# An antibody Fv against an archaeal DUF3227 protein

The target is a DUF3227 domain-containing protein from a Candidatus Bathyarchaeota archaeon: MTETEELFNNILIEAIDEGLLILSESGREVVYFHLHNFYGLKKEDIPKNLVTFLNCIRKIFGSGAFVIEKSIIRTLYKKIGLEFSEKEEYDFIKCLDALKEHFRKGL

The starting Fv is: VH: QVQLVQSGAEVKKPGSSVKVSCKASGYTFTDGSINWVRQAPGQGLEWMGRVKPKNGETDYAEKFKKRVTITADKSTSTAYMELSSLRSEDTAVYYCARPAGNAVYLAYWGQGTLVTVSS VL: EIVLTQSPDFQSVTPKEKVTITCSANSAIYFVYWYQQKPDQSPKLWVHGLNRLESGVPSRFSGSGSGTDFTLTINSLEAEDAATYYCHHANDIPQTFGGGTKVEIK

Predicted starting complex, target first:
């Protein structure tokens, strides 16, 4: 893992952490508990296992998961200095992959 | 090269409205927002709001929200800022500005439009 | 609303001396952006992010800081650097600017 890739993953973990706060602190901790105990996924490993993370969120919250997904994306946009659009639809995986590539290019 | 060219200076009476234009060229107009920032004589910079030409999404500073309308016309690559119910304290230079790409910092600025509000 | 407080409001500095301009936010933000403005001109983006100089900006300029406290430094003032400098954030809506710091040559 490159130094740049490690930095992006740390920023992404921070964005997940902050973005999950729309659930409250205890709600966020419940998500991490489920992720670890039912999916075998630790918080630090989320950036390399985004599909597993997304599957967990969607199973817990159903159609409400998209609000959480958007909260994480919004927070990540802020942390890397990009304009977020509330009116746009975001695919979680595609968006995060595009942001990782943008970050890697130094834009 | 990116250019933002604004409409000319205006003199307005209190209670009227002003609409300032900002013609963009040298980039894909739907890439990034157009922001409006004003500067009263001898004063600092004050962000008023922005429009995202791609989808028309706007954000306004609460101070101006009831009096400002910011729009974009994709067919002419032109943004507009309309400020209504003008007061003498609205006398300022009005700038349009945009980021580089989809960033948030204001990389390109128009030349400014002086709006004078006097009775 | 995030308020940016710049200090000092005004500096008169001997050529070749160091200039330090501070920008303090009333709550944590990720970045400030710095603009230079000369009389009767539009502002110019000068430093973006923490320490990314805009093209054509001399290497004597640098930006630093994190959280609530940010600094623009000119390590050896030149006559052409006499201007007003503004910090800016886009962390939240509304975006805001600091009050400005006017730098003059003594």
């Amino acid at each position: 893992m490159t130094e740049t890739e490690e930095l992006f993953n740390n920023i992404l973990i921070e964005a997940i952490d902050e973005g999950l706060l729309i659930l409250s602190e205890s709600g966020r901790e419940v998500v991490y508990f489920h992720l670890h105990n039912f999916y075998g996924l630790k918080k630090e490993d989320i950036p390399k296992n985004l599909v597993t993370f997304l599957n967990c969120i969607r199973k817990i919250f159903g159609s409400g998961a998209f609000v959480i997904e958007k909260s994480i994306i919004r927070t990540l946009y802020k942390k890397i200095g990009l304009e977020f659009s509330e009116k746009e639809e975001y695919d979680f995986i595609k968006c995060l992959d595009a942001l990782k590539e943008h970050f890697r290019k130094g834009l | 090269q990116v250019q933002l060219v604004q409409s000319g200076a205006e003199v307005k009476k209190p209670g009227s409205s002003v609409k300032v234009s900002c013609k963009a060229s040298g980039y894909t107009f739907t890439d990034g927002s157009i922001n409006w920032v004003r500067q009263a004589p001898g004063q600092g910079l004050e962000w008023m709001g922005r429009v995202k030409p791609k989808n028309g999404e706007t954000d306004y500073a609460e101070k101006f929200k009831k009096r400002v309308t910011i729009t974009a016309d994709k067919s002419t690559s032109t943004a507009y800022m309309e400020l209504s119910s003008l007061r003498s304290e609205d006398t300022a230079v009005y700038y349009c500005a945009r980021p580089a790409g989809n960033a948030v910092y204001l990389a390109y600025w128009g030349q400014g439009t002086l709006v004078t509000v006097s009775s | 609303e995030i308020v940016l407080t710049q200090s000092p409001d005004f500096q008169s500095v001997t050529p070749k001396e160091k200039v330090t301009i501070t920008c303090s936010a009333n709550s944590a933000i990720y970045f400030v952006y710095w603009y230079q403005q000369k009389p009767d001109q539009s502002p110019k983006l000068w430093v973006h992010g923490l320490n990314r100089l805009e093209s054509g900006v001399p290497s004597r300029f640098s930006g630093s800081g994190s959280g609530t406290d940010f600094t623009l430094t000119i390590n050896s003032l030149e006559a052409e650097d006499a201007a007003t400098y503004y910090c800016h954030h886009a962390n939240d809506i509304p975006q805001t600017f600091g009050g400005g710091t006017k730098v003059e040559i003594k």

## The site

The site centers on a target loop running from G81 to E88. It is flanked by helical residues, including E18 and K78 to I80, and by the target's C-terminal tail. In the starting design, VH covers the loop, with VH S33, VH R50 and VH N102 converging on E83, while VL faces the helices and tail.

Numbering is sequential along each chain, and residues without a VH or VL label belong to the target. All structures and binding outcomes here come from computation, not measurement. Each step mutates the parent, meaning the best design up to that point.

## The heavy chain along the G81–E88 loop

In step 1, VH N55W produces tighter predicted binding than the starting design. The asparagine, in CDR-H2, hydrogen-bonds to S85 and rests against K87. Tryptophan keeps the K87 contact and bonds to E88 instead. Its broad ring plausibly suits the lysine's aliphatic stem while offering an NH to the glutamate. Across the interface, VL Y30 moves from E18 and K78 toward L7, I11 and E14, so the gain may not be purely local. This variant becomes the parent.

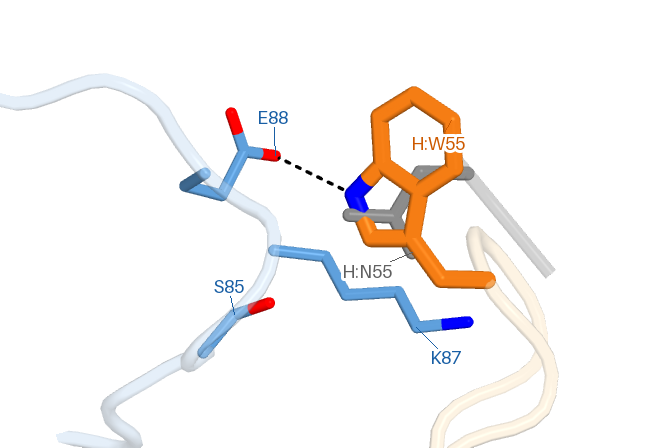
VH N55W is shown with the old side chain in gray, the new one in orange, and target S85, K87 and E88 in blue. Throughout, dashed lines are the polar contacts of just the one model drawn; the discussion ignores those that don't recur across predictions.

In step 2, the VH P99A/VL D92E variant is predicted to be a far worse binder than the parent. VH P99 only grazes E83, and alanine makes no lasting contact. The VL D92 salt bridge to K78 disappears although glutamate keeps the charge, and VH N102 loses a hydrogen bond to the E83 backbone. Proline may help shape CDR-H3, but the two effects cannot be separated. Both mutations are dropped.

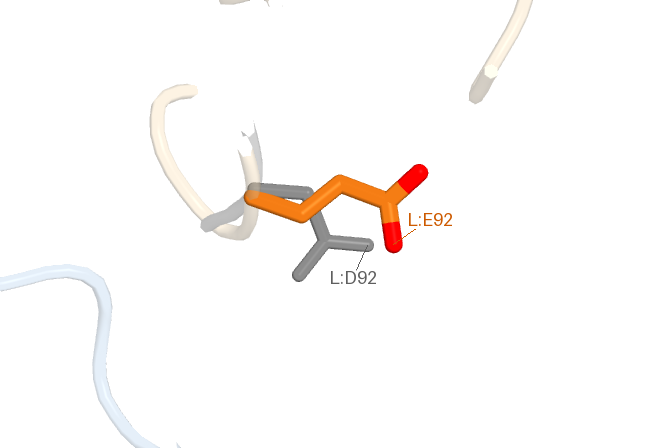
VL D92E is shown with the old binder laid onto the new pose and no target residue close enough to draw.

Once VH Y105Q is made in step 3, the Fv is expected to grip the target about as tightly as the parent does. This CDR-H3 position trades a glancing contact with L107 for one with G81, and VL R52 gains a bond to the G106 backbone. Neither side chain at VH 105 engages the target much, which may explain the tie. The parent stays.

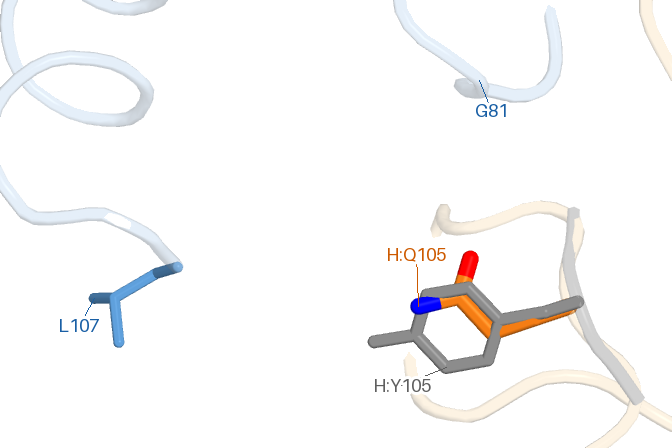
VH Y105Q is shown with target G81 and L107.

In step 4, VH S33K/A103E gives much looser predicted binding. VH S33, in CDR-H1, hydrogen-bonds to E83 through both backbone and side chain. Lysine replaces these bonds with a salt bridge and packing, while VH E103, like the alanine, only skims G81 to E83, now brushing H102 too. Further along, VH W55 loses its bond to E88 and VH E57 releases S85. The larger side chains may push the loop out of position despite the favorable charge pair. Neither is kept.

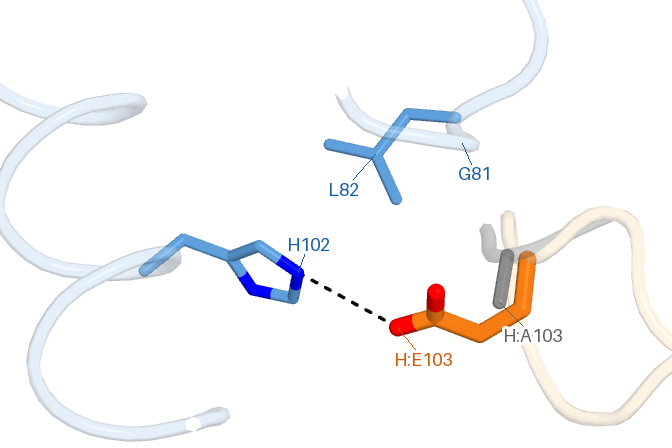
VH A103E is shown with target G81, L82 and H102.

## CDR-H3 and the light-chain flank

In step 5, the VH V104T/VL Y30H variant is modelled as a better binder than the parent. VH V104 lies along G81, L82 and E83 and pairs backbone to backbone with G81. Threonine has nearly the same shape, keeps all of this, and adds a hydrogen bond to the G81 backbone, a natural use for its hydroxyl. In CDR-L1, histidine retains the tyrosine's contact with I11 and bond to E14 but gives up L7 and K79. VL F31 shifts from F103 to G81, and the VL D92 bridge to K78 lapses. Both mutations carry forward.

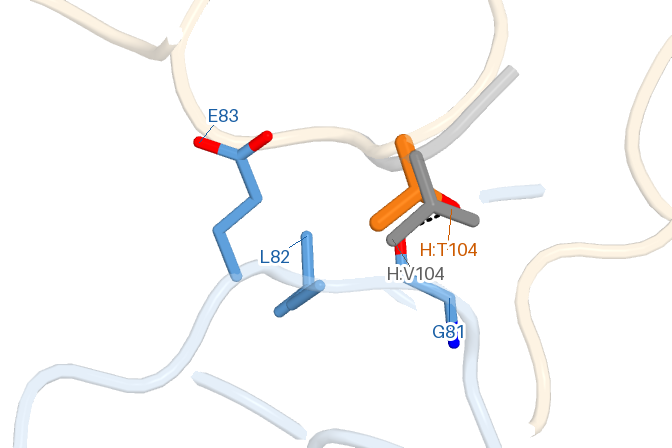
VH V104T is shown with target G81, L82 and E83.

With VH S33D/VL R52Y in step 6, the Fv is expected to hold the target far more loosely. Aspartate removes the serine's bonds and places a negative charge beside E83, a likely source of repulsion. In CDR-L2, tyrosine exchanges the arginine's bond to the K105 backbone for contact with G106. New salt bridges from VH K52 to E83 and VL D92 to K78 do not compensate, and the CDR-H2 bonds from VH W55 to E88 and VH E57 to S85 are again lost. The parent is unchanged.

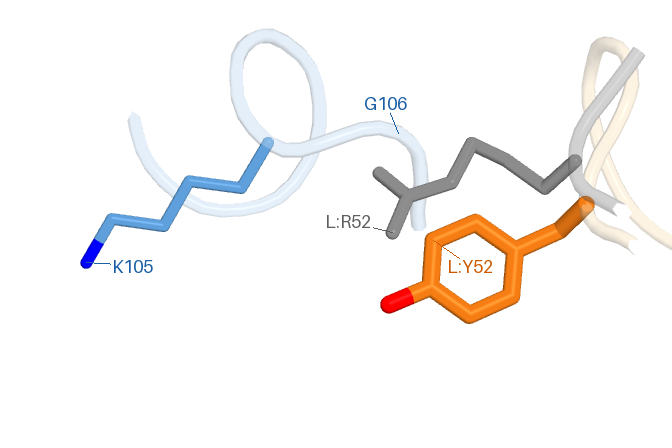
VL R52Y is shown with target K105 and G106.

In step 7, VH N102F/T104S weakens predicted binding. Phenylalanine reaches L82 and H102 and keeps the backbone pairing with E83, but loses the asparagine's additional bond and packing there. Serine preserves the threonine's bonds to G81 while losing contact with L82 and E83, which suggests that the methyl group fills useful space. Either loss could contribute, and the pair is discarded.

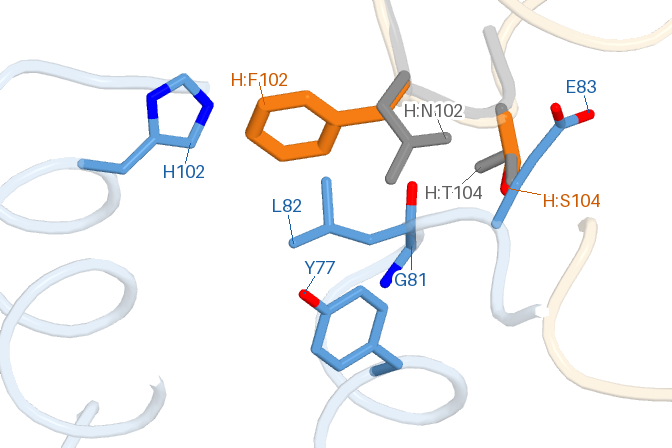
VH N102F/T104S is shown with target Y77, G81, L82, E83 and H102.

The VH N102P/VL F31M variant of step 8 also looks, in the model, like a worse binder than the parent. Proline, like phenylalanine, touches L82 and keeps the backbone pairing but not the asparagine's other E83 contacts. VL F31 spans I80, G81 and L107, whereas methionine reaches only I80. VL H30 also leaves I11 and E14 for K78 and K79. Reduced coverage by CDR-L1 is one plausible cause. Neither mutation is retained.

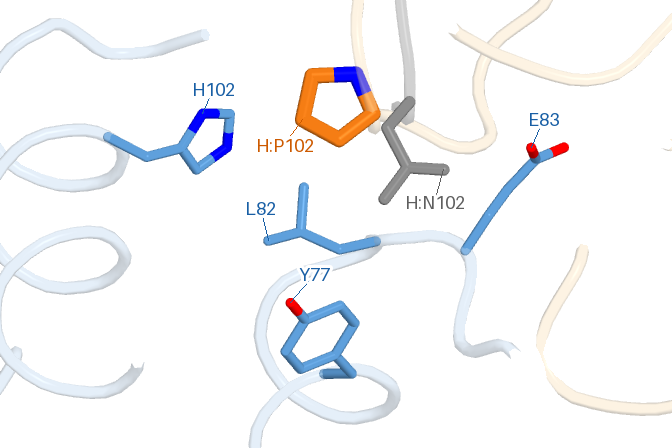
VH N102P is shown with target Y77, L82, E83 and H102.

## Around the rim of the site

Once VH E57H is made in step 9, the predicted grip is looser than the parent's. This CDR-H2 glutamate hydrogen-bonds to S85 and the E86 backbone and lies against S85 and K87. Histidine makes no stable contact at all. With only one mutation involved, the inference is fairly direct: a flexible carboxylate can accept bonds from this loop in a way the shorter, rigid ring does not. Glutamate stays.

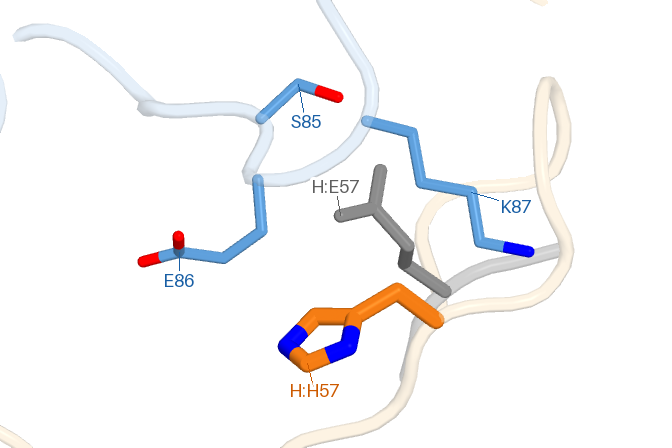
VH E57H is shown with target S85, E86 and K87.

In step 10, VH G32D leaves predicted binding essentially unchanged. The CDR-H1 glycine has only a marginal contact with E83, and aspartate has no persistent one. Neighboring VH S33 loses its backbone bond to E83 but keeps its side-chain bond, so the backbone bond appears dispensable here. The mutation is not adopted.

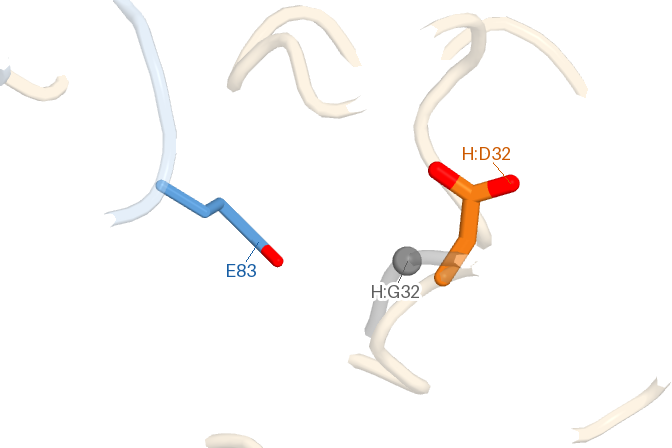
VH G32D is shown with target E83.

In step 11, the VL H30Y reversion is computed to be neither better nor worse than the parent. Tyrosine regains L7 and K79, and the VL D92 bridge to K78 returns, without evident benefit. Both rings touch I11 and bond to E14, which may be all this position needs. Because this variant keeps VH T104, it points to VH V104T as the main source of the gain in step 5. Histidine remains.

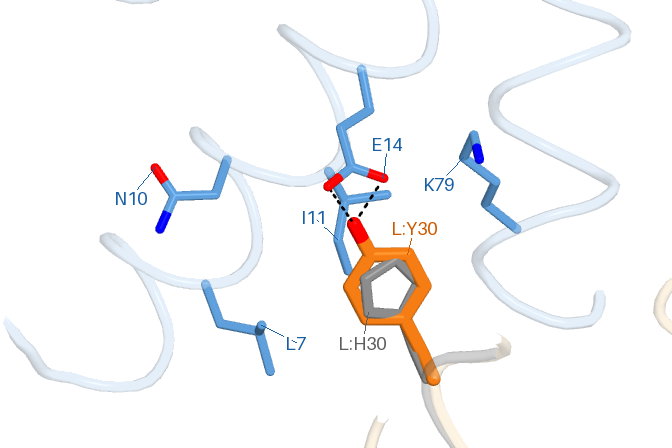
VL H30Y is shown with target L7, N10, I11, E14 and K79.

## Charged contacts on the helices and loop

With VL N51G/N91R in step 12, the Fv is expected to grip the target more tightly than the parent does. In CDR-L3, VL N91 only brushes K78 and K79. Arginine lies along both and forms a salt bridge with E18, although its charge comes close to that of K79. VL 51 makes no lasting contact as either residue, but glycine could alter CDR-L2. VL L50 gains contact with G106 and VH Y105 with L107, while VH N102 and VH T104 each lose some hold on E83, and VL F31 leaves G81. The E18 bridge is an attractive explanation, but it is not isolated. This variant becomes the parent.

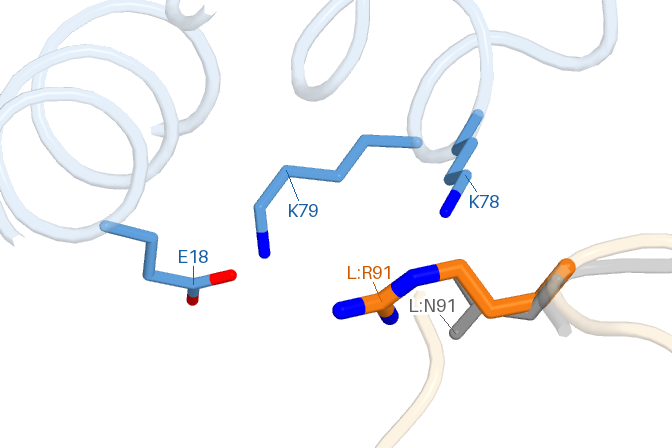
VL N91R is shown with target E18, K78 and K79.

In step 13, VH S33T/K54Q produces looser predicted binding. Threonine touches E83 without making the serine's hydrogen bonds, perhaps because its extra methyl misorients the hydroxyl. Neutral glutamine loses the VH K54 salt bridge to E88. VH W55 and VH E57 also release E88 and S85, and renewed CDR-H3 contacts with E83 do not make up the difference. Both mutations are dropped.

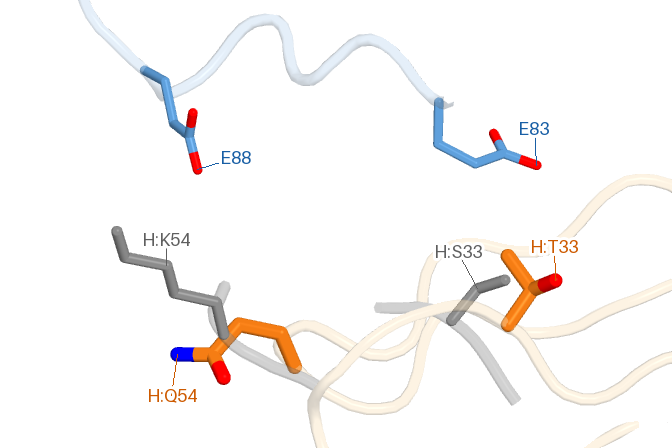
VH S33T/K54Q is shown with target E83 and E88.

The VH S33R/VL R91P variant of step 14 is predicted to be a much worse binder than the parent. Arginine at VH 33 forms a salt bridge with E83, as lysine did, but VH K52 loses its bond to the F84 backbone, and VH K54 and VH W55 both lose E88. Proline at VL 91 gives up the E18 bridge and merely skims K78, K79 and G81. Both chains shed contacts, so neither mutation can be singled out. The parent stands.

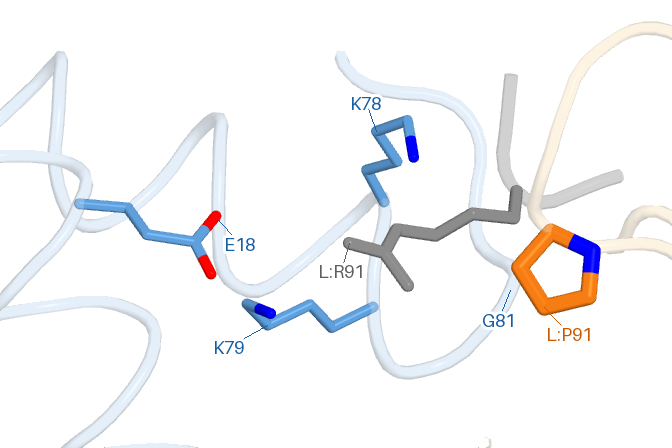
VL R91P is shown with target E18, K78, K79 and G81.

Once VH K54Y/VL F31L is made in step 15, the modelled grip is weaker than the parent's. Tyrosine, like glutamine, fails to replace the salt bridge to E88, and VH W55 and VH E57 lose bonds to E88 and the E86 backbone. Leucine at VL 31, like methionine, keeps I80 but misses L107, suggesting that the aromatic ring is better able to span both. Neither mutation is kept.

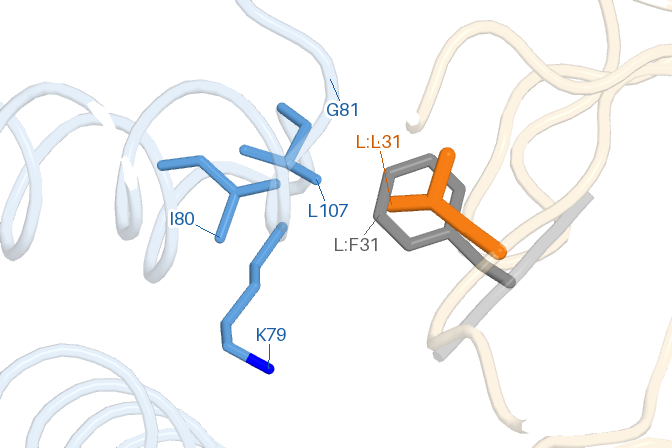
VL F31L is shown with target K79, I80, G81 and L107.

## The design and the target's preferences

The best design overall comes from step 12 and carries VH N55W/V104T and VL Y30H/N51G/N91R. Its modelled interface is confident, and its predicted binding is far better than that of the starting Fv. Its sequence is: VH: QVQLVQSGAEVKKPGSSVKVSCKASGYTFTDGSINWVRQAPGQGLEWMGRVKPKWGETDYAEKFKKRVTITADKSTSTAYMELSSLRSEDTAVYYCARPAGNATYLAYWGQGTLVTVSS VL: EIVLTQSPDFQSVTPKEKVTITCSANSAIHFVYWYQQKPDQSPKLWVHGLGRLESGVPSRFSGSGSGTDFTLTINSLEAEDAATYYCHHARDIPQTFGGGTKVEIK

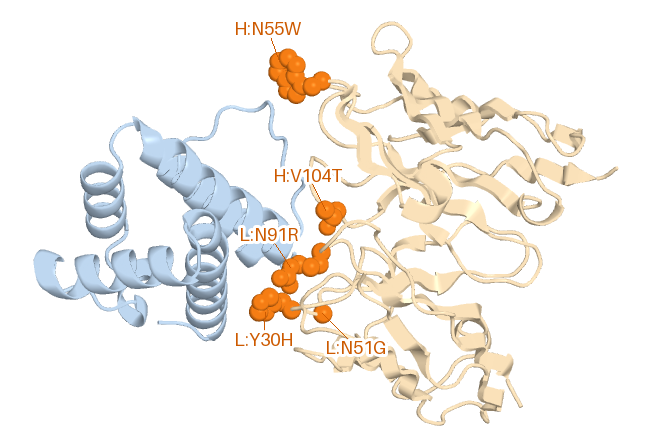
The final complex is shown with the target in pale blue, the binder in pale orange, and side chains that differ from the start as orange spheres.

The predictions favor a binder that follows the G81–E88 loop closely. At E83, they favor a small hydroxyl at VH 33, alongside the untested VH R50 salt bridge and backbone pairing from VH 102, where asparagine is preferred. Threonine at VH 104 combines bonding to G81 with packing against L82. Further along the loop, the preferred set is glutamate at VH 57 for S85 and E86, tryptophan at VH 55 for K87 and E88, and a positive charge at VH 54 for E88.

On the light-chain side, the predictions favor histidine or tyrosine at VL 30 for I11 and E14, phenylalanine at VL 31 for I80 and L107, and arginine at VL 91 for E18, paired with glycine at VL 51. VH 32 and VH 105 each tolerate the one substitution tried.

The predictions argue most directly against replacing VH E57 with histidine. They also disfavor anything larger than serine at VH 33, even when it forms a salt bridge, as well as nonpolar residues at VH 102, neutral ones at VH 54 and aliphatic ones at VL 31, although each of these appears only in paired mutations.